The starting design was a 113-residue nanobody modelled against the sulfur-oxidizing protein SoxY from Alphaproteobacteria, with all three CDRs at the interface. All structures and binding outcomes described here came from computation, not from measurement.

Target: MSNPRLRRRALLTLLALPWPAAAAGLQEAIRDAVGEGAFTEAGITLALPATAENGGQVPLTVQVESPQTEALHVTAIHIFATRNPTPGVASFRLTPLLARAEVQTRIRLAEHQQVIAIAVMSDGTRRRAVAEARVSTGGCLA

Starting nanobody: QVQLQESGGGLVQPGGSLRLSCAASGTNFRLLLMGWYRQAPGKERELVASIDFDDETYYAESVEGRFTISRDNVKNTLYLQMNSLKPEDTAMYYCRDELIFSWGQGTQVTVSS

Here is the predicted structure of the unmutated complex.
């Protein structure tokens, strides 16, 4: 009875969405956090295990290449998950006083998905890293 | 600066096929959430097809079964395969990167006998 093809065609009484609901939520979360505009994928790394046994505690590290001076430093790092109910997973504010522009944390991931880290630099430029994460057991989502 | 450039448009007879391409230039950068839009003269721009981070797709009802969106992240190129073209598919076609909210300049598709 639950056929994904039939469910899409049987949604005649629903408003047509131009995007899957998860994608629309992600767009808005990114826009709210960092605004519109280009990213570069250089100068930032996102490390997390390719497979996590516990989706409620997925370790990850974001590192940003930065001199960490008043003239140029990381001001924020935002982390998003493409298939979580709330795509904005974590946000960190950084100052030039940090010796390294690095965040180590644990996040909740609902399922296999992409994780996006965005670093905002003091000059307004933005750097993005993307990594795939597989989850053997889904995280508990609020 | 990421710039999107569409190509592959042209004049084709009803029932024909075209394959549109959208290449990101200026920087190498993964195409994660992308859409194809079209705009016929005097009409609003409408979404035709989209592809998300896991290659899941959406199609407008008017093109489902005839158009196929795809992506090659090695070449950083988005594609739209258009089959069984009809005169009502005549429009300027645009790709859009939905995470940076940027548009290409468009490629014209004209379907007439």
């Amino acid at each position: 009875m639950s056929n994904p093809r039939l469910r899409r065609r049987a949604l005649l009484t629903l408003l047509a969405l131009p995007w899957p609901a998860a994608a629309a939520g992600l767009q808005e979360a990114i826009r709210d956090a960092v605004g519109e505009g280009a990213f570069t994928e250089a100068g930032i790394t996102l490390a997390l295990p390719a497979t996590a046994e516990n989706g409620g505690q997925v370790p990850l590290t974001v590192q940003v290449e930065s001199p960490q001076t008043e003239a140029l430093h990381v001001t924020a790092i935002h982390i998003f998950a493409t298939r979580n109910p709330t795509p904005g997973v974590a946000s960190f504010r950084l100052t030039p006083l940090l010796a390294r522009a690095e965040v180590q944390t644990r996040i909740r991931l609902a399922e296999h998905q992409q994780v996006i880290a965005i670093a905002v630099m003091s000059d307004g430029t933005r750097r993005r890293a993307v990594a795939e994460a597989r989850v053997s057991t889904g995280g508990c989502l609020a | 600066q990421v710039q999107l450039q569409e190509s592959g448009g042209g004049l084709v007879q009803p029932g024909g096929s075209l394959r549109l391409s959208c290449a990101a230039s200026g920087t190498n950068f993964r195409l994660l959430l992308m859409g194809w839009y079209r705009q016929a003269p005097g009409k609003e721009r409408e979404l035709v097809a989209s592809i998300d981070f896991d290659d899941e797709t959406y199609y407008a009802e008017s093109v489902e079964g005839r158009f196929t969106i795809s992506r090659d992240n090695v070449k950083n190129t988005l594609y739209l395969q258009m089959n069984s073209l009809k005169p009502e598919d005549t429009a300027m076609y645009y790709c859009r990167d939905e995470l940076i909210f940027s548009w290409g300049q468009g490629t014209q598709v004209t379907v007439s006998s």

Residues were numbered sequentially along each chain, not by an antibody scheme. CDR1 reached the target's E41, R128 and V130, as well as W19, A23 and Q27. CDR2 lay against target P18, W19, L26 and T82, with its D52, D54 and E56 forming salt bridges to R83. CDR3 met the helix bearing L26, Q27 and R31, and the loop bearing E36 and F39. Each mutant was built from and compared with the reference, the best design up to that point.

R30N had essentially no predicted effect. Binder R30 had made a backbone hydrogen bond to target R128, whereas asparagine only grazed Q114. Binder L99 gained contact with target I30, but the mutant was not retained.

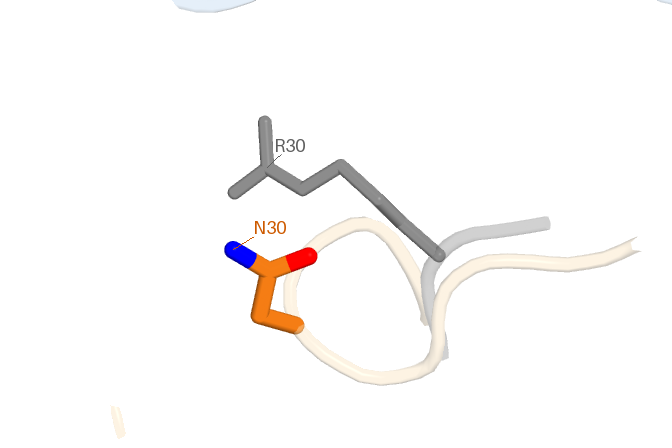
R30N with the old binder overlaid on the new pose and no target residue close enough to draw; close-ups show old side chains in gray, new ones in orange and target residues in blue. Here and below, any dashes link polar atoms that lie close in one sampled model; only those that persist from model to model count as bonds in the text.

Y58L was computed to be neutral and was set aside. Leucine rested against target P18 as tyrosine had, suggesting that this contact did not require an aromatic ring.

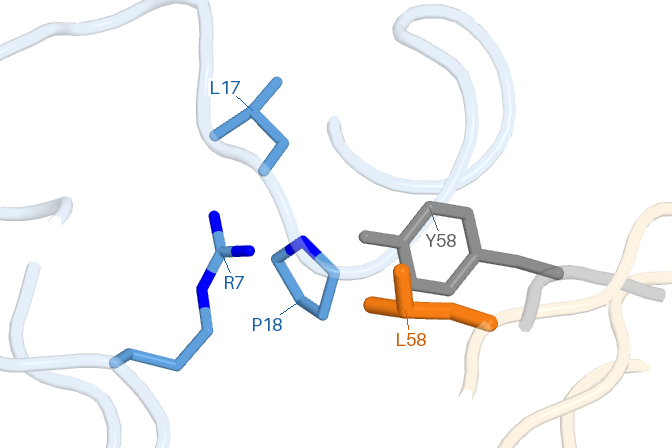
Y58L with target R7, L17 and P18.

S50H also left the score about level. Histidine kept serine's contact with target W19 and added a hydrogen bond to it, with no evident benefit. The reference was unchanged.

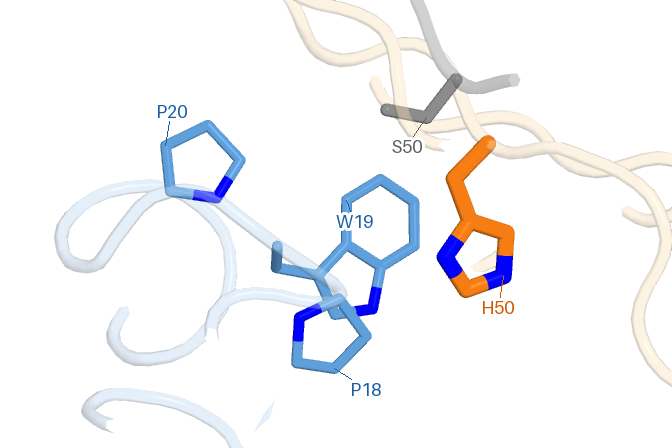
S50H with target P18, W19 and P20.

E56S+F101K was predicted to weaken binding. The pair removed the acid that paired with target R83 and the ring that lay against Q27, R31 and E36, and the complex could no longer be modelled reliably. Lysine near R31 may have been repelled, but the two effects could not be separated.

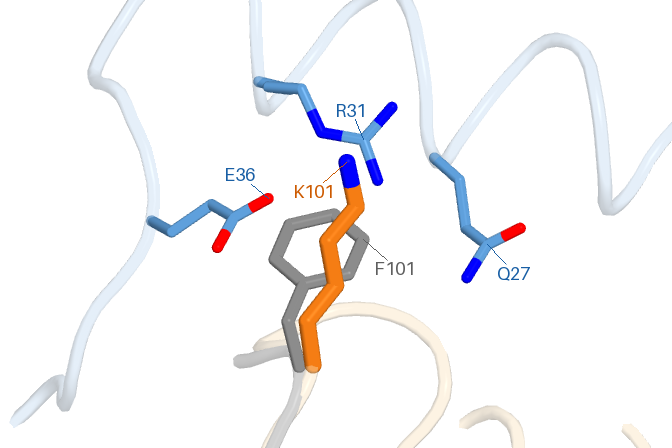
F101K overlaid on the earlier design's pose, with target Q27, R31 and E36.

F29E+Y58L was inferior by the score, and its placement was uncertain. Because Y58L alone had been neutral, F29E was the likelier cause. It replaced a ring lying against target E41 with a carboxylate that would be expected to repel that residue.

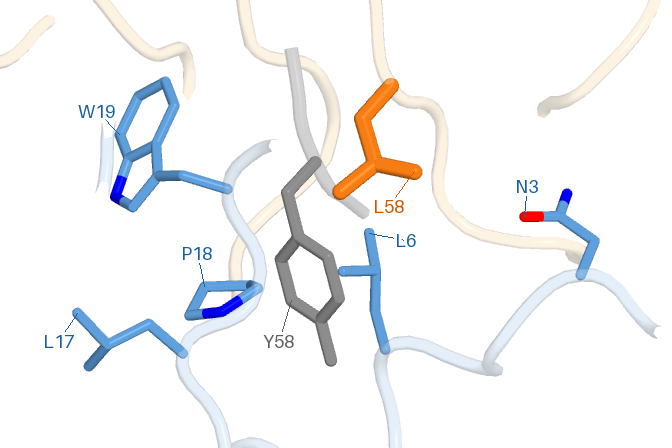
Y58L with target N3, L6, L17, P18 and W19.

The predicted effect of L32D was negative. Leucine had contacted target V130, and with aspartate no dependable binding mode emerged. A charged group was probably costly against this nonpolar patch of strand.

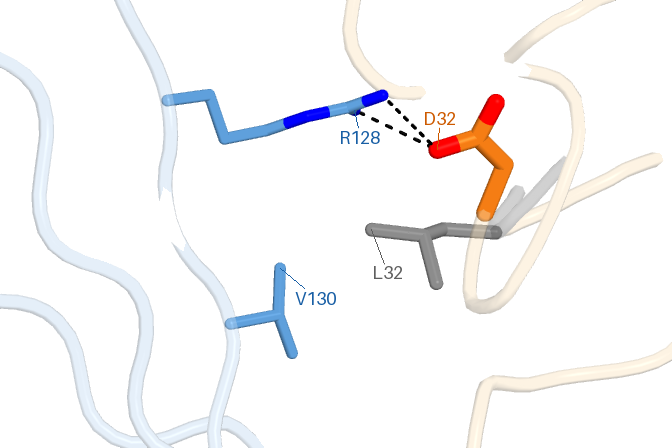
L32D with target R128 and V130.

N28R+L31F was computed to be favorable and became the reference. Neither original residue had held a steady contact; afterwards, R28 only brushed target E41 and F31 still had none. The pose shifted, bringing binder D52 against target P20 and binder L99 against Q27 and I30. The gain may have come from this repositioning, and could not be assigned to either substitution.

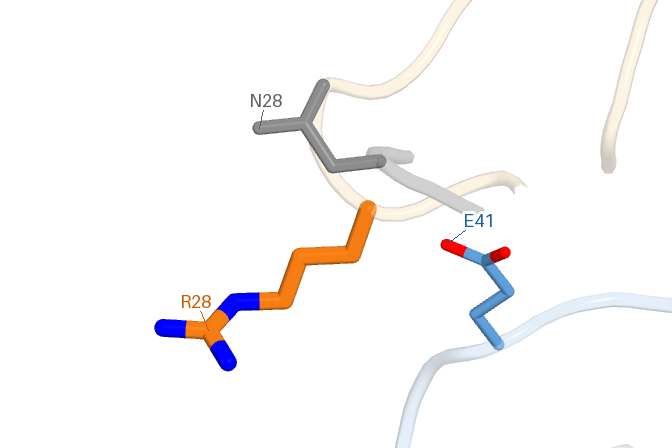
N28R with target E41, the old binder overlaid on the new pose.

L99I was predicted to weaken binding. Leucine had spanned L26, Q27 and I30 on the target helix, whereas isoleucine reached only I30, and binder D52 lost its contact with P20. Branching closer to the backbone apparently fitted this surface less well.

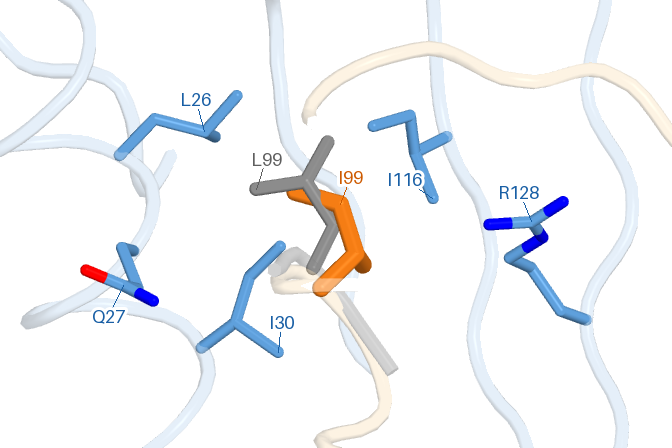
L99I with target L26, Q27, I30, I116 and R128.

L32I was likewise unfavorable in the calculation. Isoleucine kept target I116 and V130 but lost Q114. The contacts of binder F29 with E41, D52 with P20 and I100 with R128 also disappeared, suggesting that side-chain shape mattered here as well as hydrophobicity.

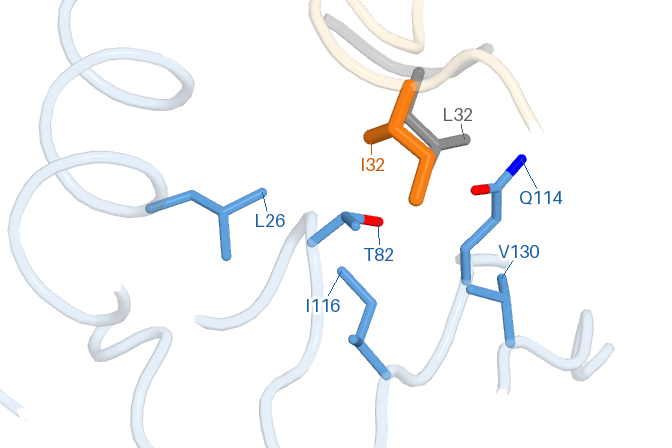
L32I with target L26, T82, Q114, I116 and V130.

F29Y was superior by the score and was carried forward. Both aromatic residues lay against target E41 and made a backbone hydrogen bond to it. The added hydroxyl may have suited the charged surroundings, but the contacts did not explain the gain.

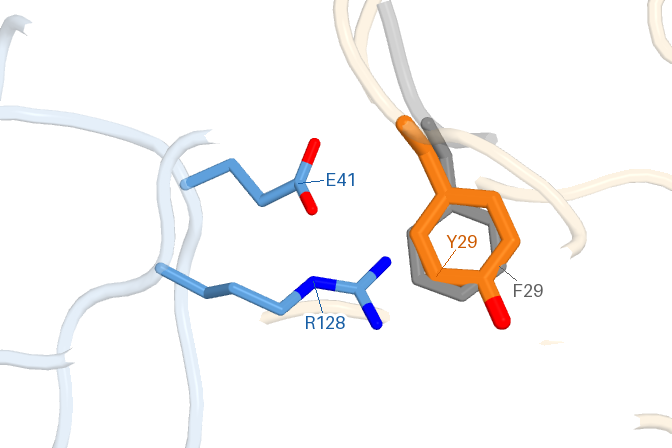
F29Y with target E41 and R128.

For L32F+S50N+D54Y, the predicted effect was strongly negative. In the reference, binder L32 had contacted target I116 and V130, S50 had touched W19 and hydrogen-bonded to the P18 backbone, and D54 had paired with R83. The mutant could not be placed with confidence. Crowding at position 32 and loss of the salt bridge were plausible causes, but neither was isolated.

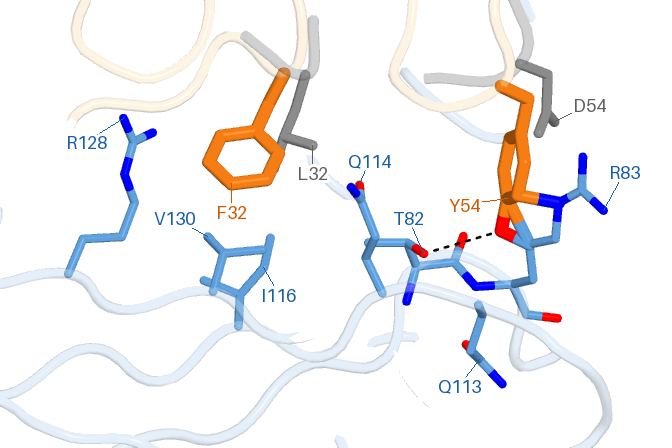
L32F and D54Y with target T82, R83, Q113, Q114, I116, R128 and V130.

F53G was predicted to weaken binding substantially. Phenylalanine had covered target A23, L26 and T82, while glycine made no persistent contact. Removing the side chain probably left this largely nonpolar patch unfilled and may have loosened CDR2.

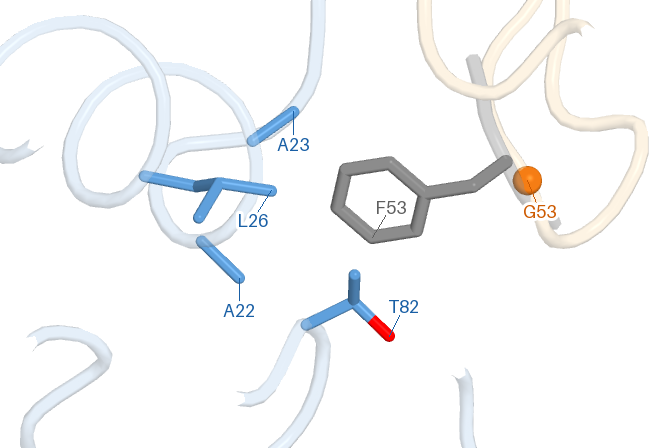
F53G with target A22, A23, L26 and T82.

I100M was predicted to strengthen binding and entered the reference. Methionine retained isoleucine's contacts with target F39 and R128, reached I118, and made backbone hydrogen bonds with G37 and R126. Binder V2 and R28 gained interactions with E41, and Y29 with F39. The longer, unbranched side chain seemed to let CDR3 settle more closely between the target's loop and strands.

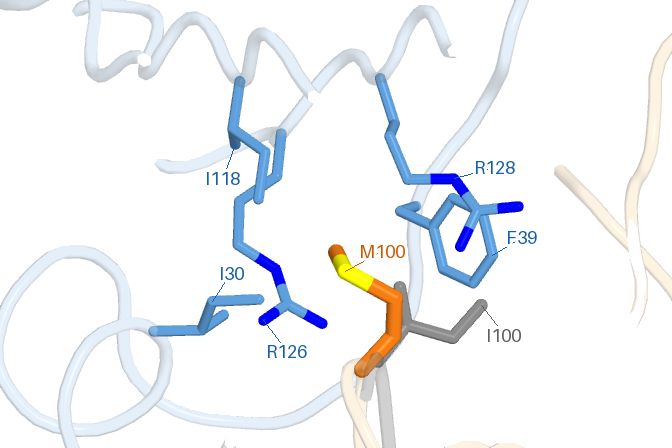
I100M with target I30, F39, I118, R126 and R128.

Binder substitution G35H was computed to be unfavorable. Neither residue steadily touched the target, but the pose moved. Binder Y29 lost F39 and R128, and L47 exchanged P18 for W19, while F31 gained a backbone hydrogen bond to Q114 and D52 a salt bridge to R83. The added bulk presumably acted indirectly, through the nanobody's own structure.

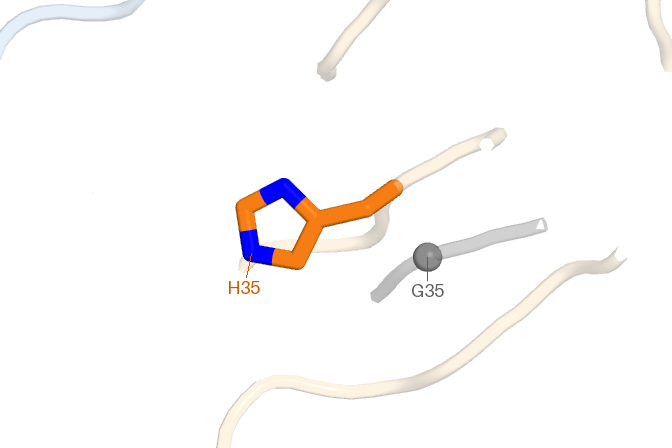
G35H, with no target residue close enough to draw.

The predicted effect of R30K+S50R+F53L was positive, and all three were kept. At binder position 30, contact with target V130 gave way to a hydrogen bond with Q114. R50 stayed against W19 without serine's bond to the P18 backbone, and L53 retained T82 but not A23 or L26. Binder Y58 gained P20, while Y29, L47 and D52 lost side-chain contact or close packing with E41, P18 and P20, respectively. These mixed changes neither explained the gain nor singled out a substitution.

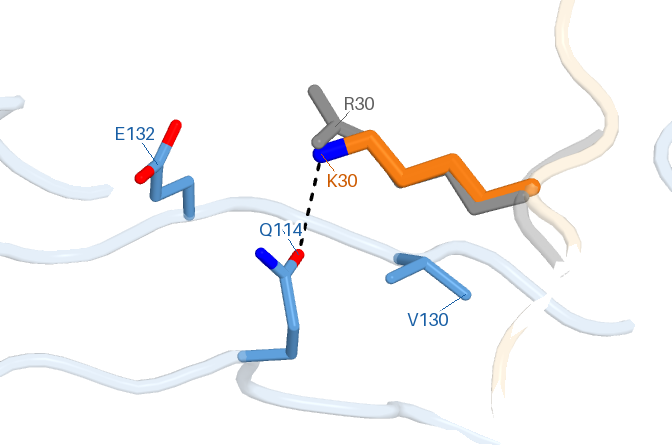
R30K with target Q114, V130 and E132.

Y59F made no appreciable difference to the score and was not adopted. Neither ring held a steady target contact, consistent with the hydroxyl being dispensable.

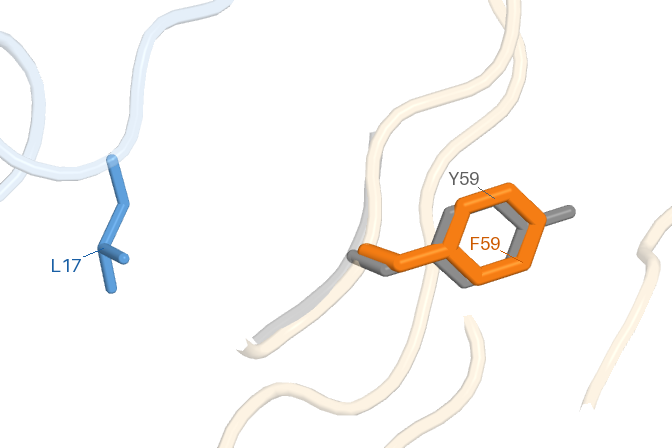
Y59F with target L17.

D97R was far inferior by the score. Aspartate had formed a salt bridge with target R128, and the arginine mutant yielded no reliable complex. The charge reversal probably turned an attraction into a repulsion.

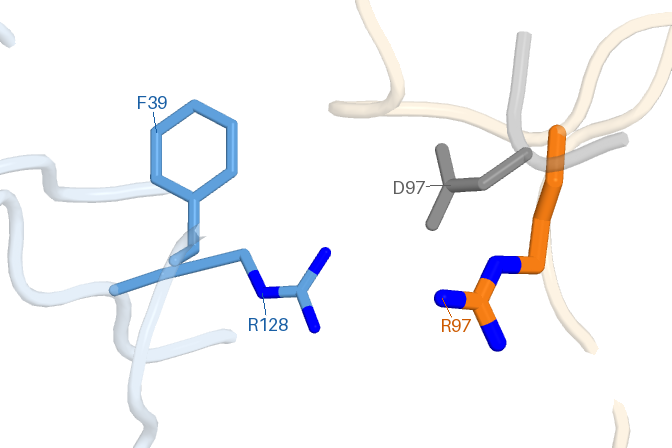
D97R with target F39 and R128.

R28G+F101T was predicted to weaken binding. Binder R28 had lain against target E41 and hydrogen-bonded to its backbone, whereas glycine scarcely reached it. Threonine kept E36 but lost phenylalanine's contacts with Q27 and R31. Binder V2 and Y29 also lost interactions with E41, although K30 gained a backbone hydrogen bond to R128. Either truncation could have been responsible.

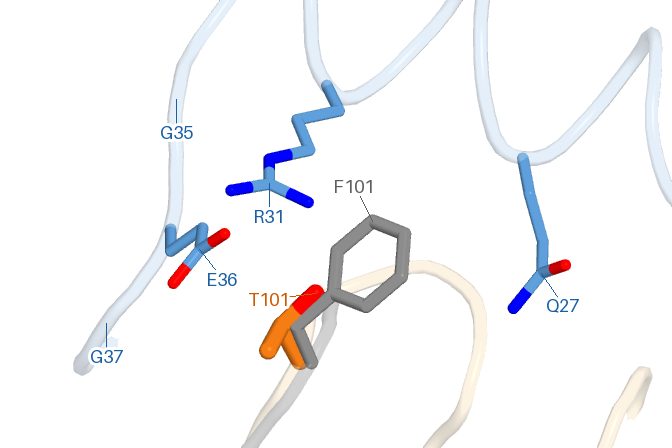
F101T with target Q27, R31, G35, E36 and G37.

The best design overall therefore carried N28R+F29Y+R30K+L31F+S50R+F53L+I100M. It was far superior to the start by the score, and its interface was predicted with confidence.

Final nanobody: QVQLQESGGGLVQPGGSLRLSCAASGTRYKFLLMGWYRQAPGKERELVARIDLDDETYYAESVEGRFTISRDNVKNTLYLQMNSLKPEDTAMYYCRDELMFSWGQGTQVTVSS

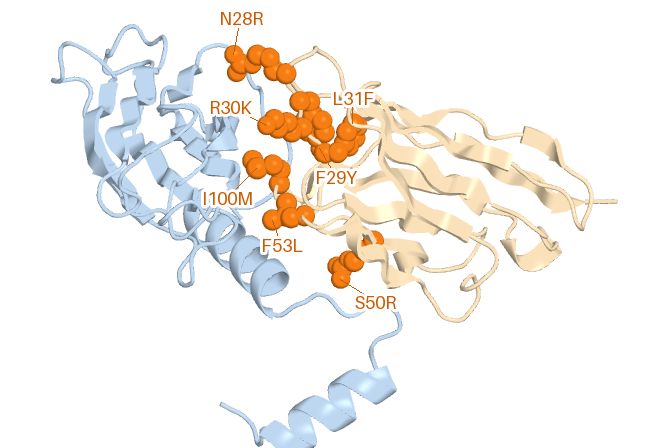
The final complex, with the target in pale blue, the binder in pale orange and side chains that differ from the start as orange spheres.

Taken together, the predictions favored a CDR3 with an acid at 97 opposite target R128, leucine at 99 against L26, Q27 and I30, and methionine at 100 against F39, I118 and R128. Phenylalanine at 101 covered Q27, R31 and E36, although it was replaced only in double mutants. In CDR1, the predictions favored tyrosine at 29, near target F39, E41 and R128, and leucine at 32, even though L32 held no steady contact in the final model. Arginine at 28, adopted as one of a pair, engaged E41. In CDR2, they favored a sizeable hydrophobic residue at 53 against T82, and the final design kept an acid at 54 facing R83. Binder positions 30, 50, 58 and 59 appeared more tolerant.

The changes to avoid, on these predictions, were a positive charge at 97, aspartate at 32, isoleucine at 32 or 99, glycine at 53, the bulk of histidine at 35 and, probably, an acid at 29.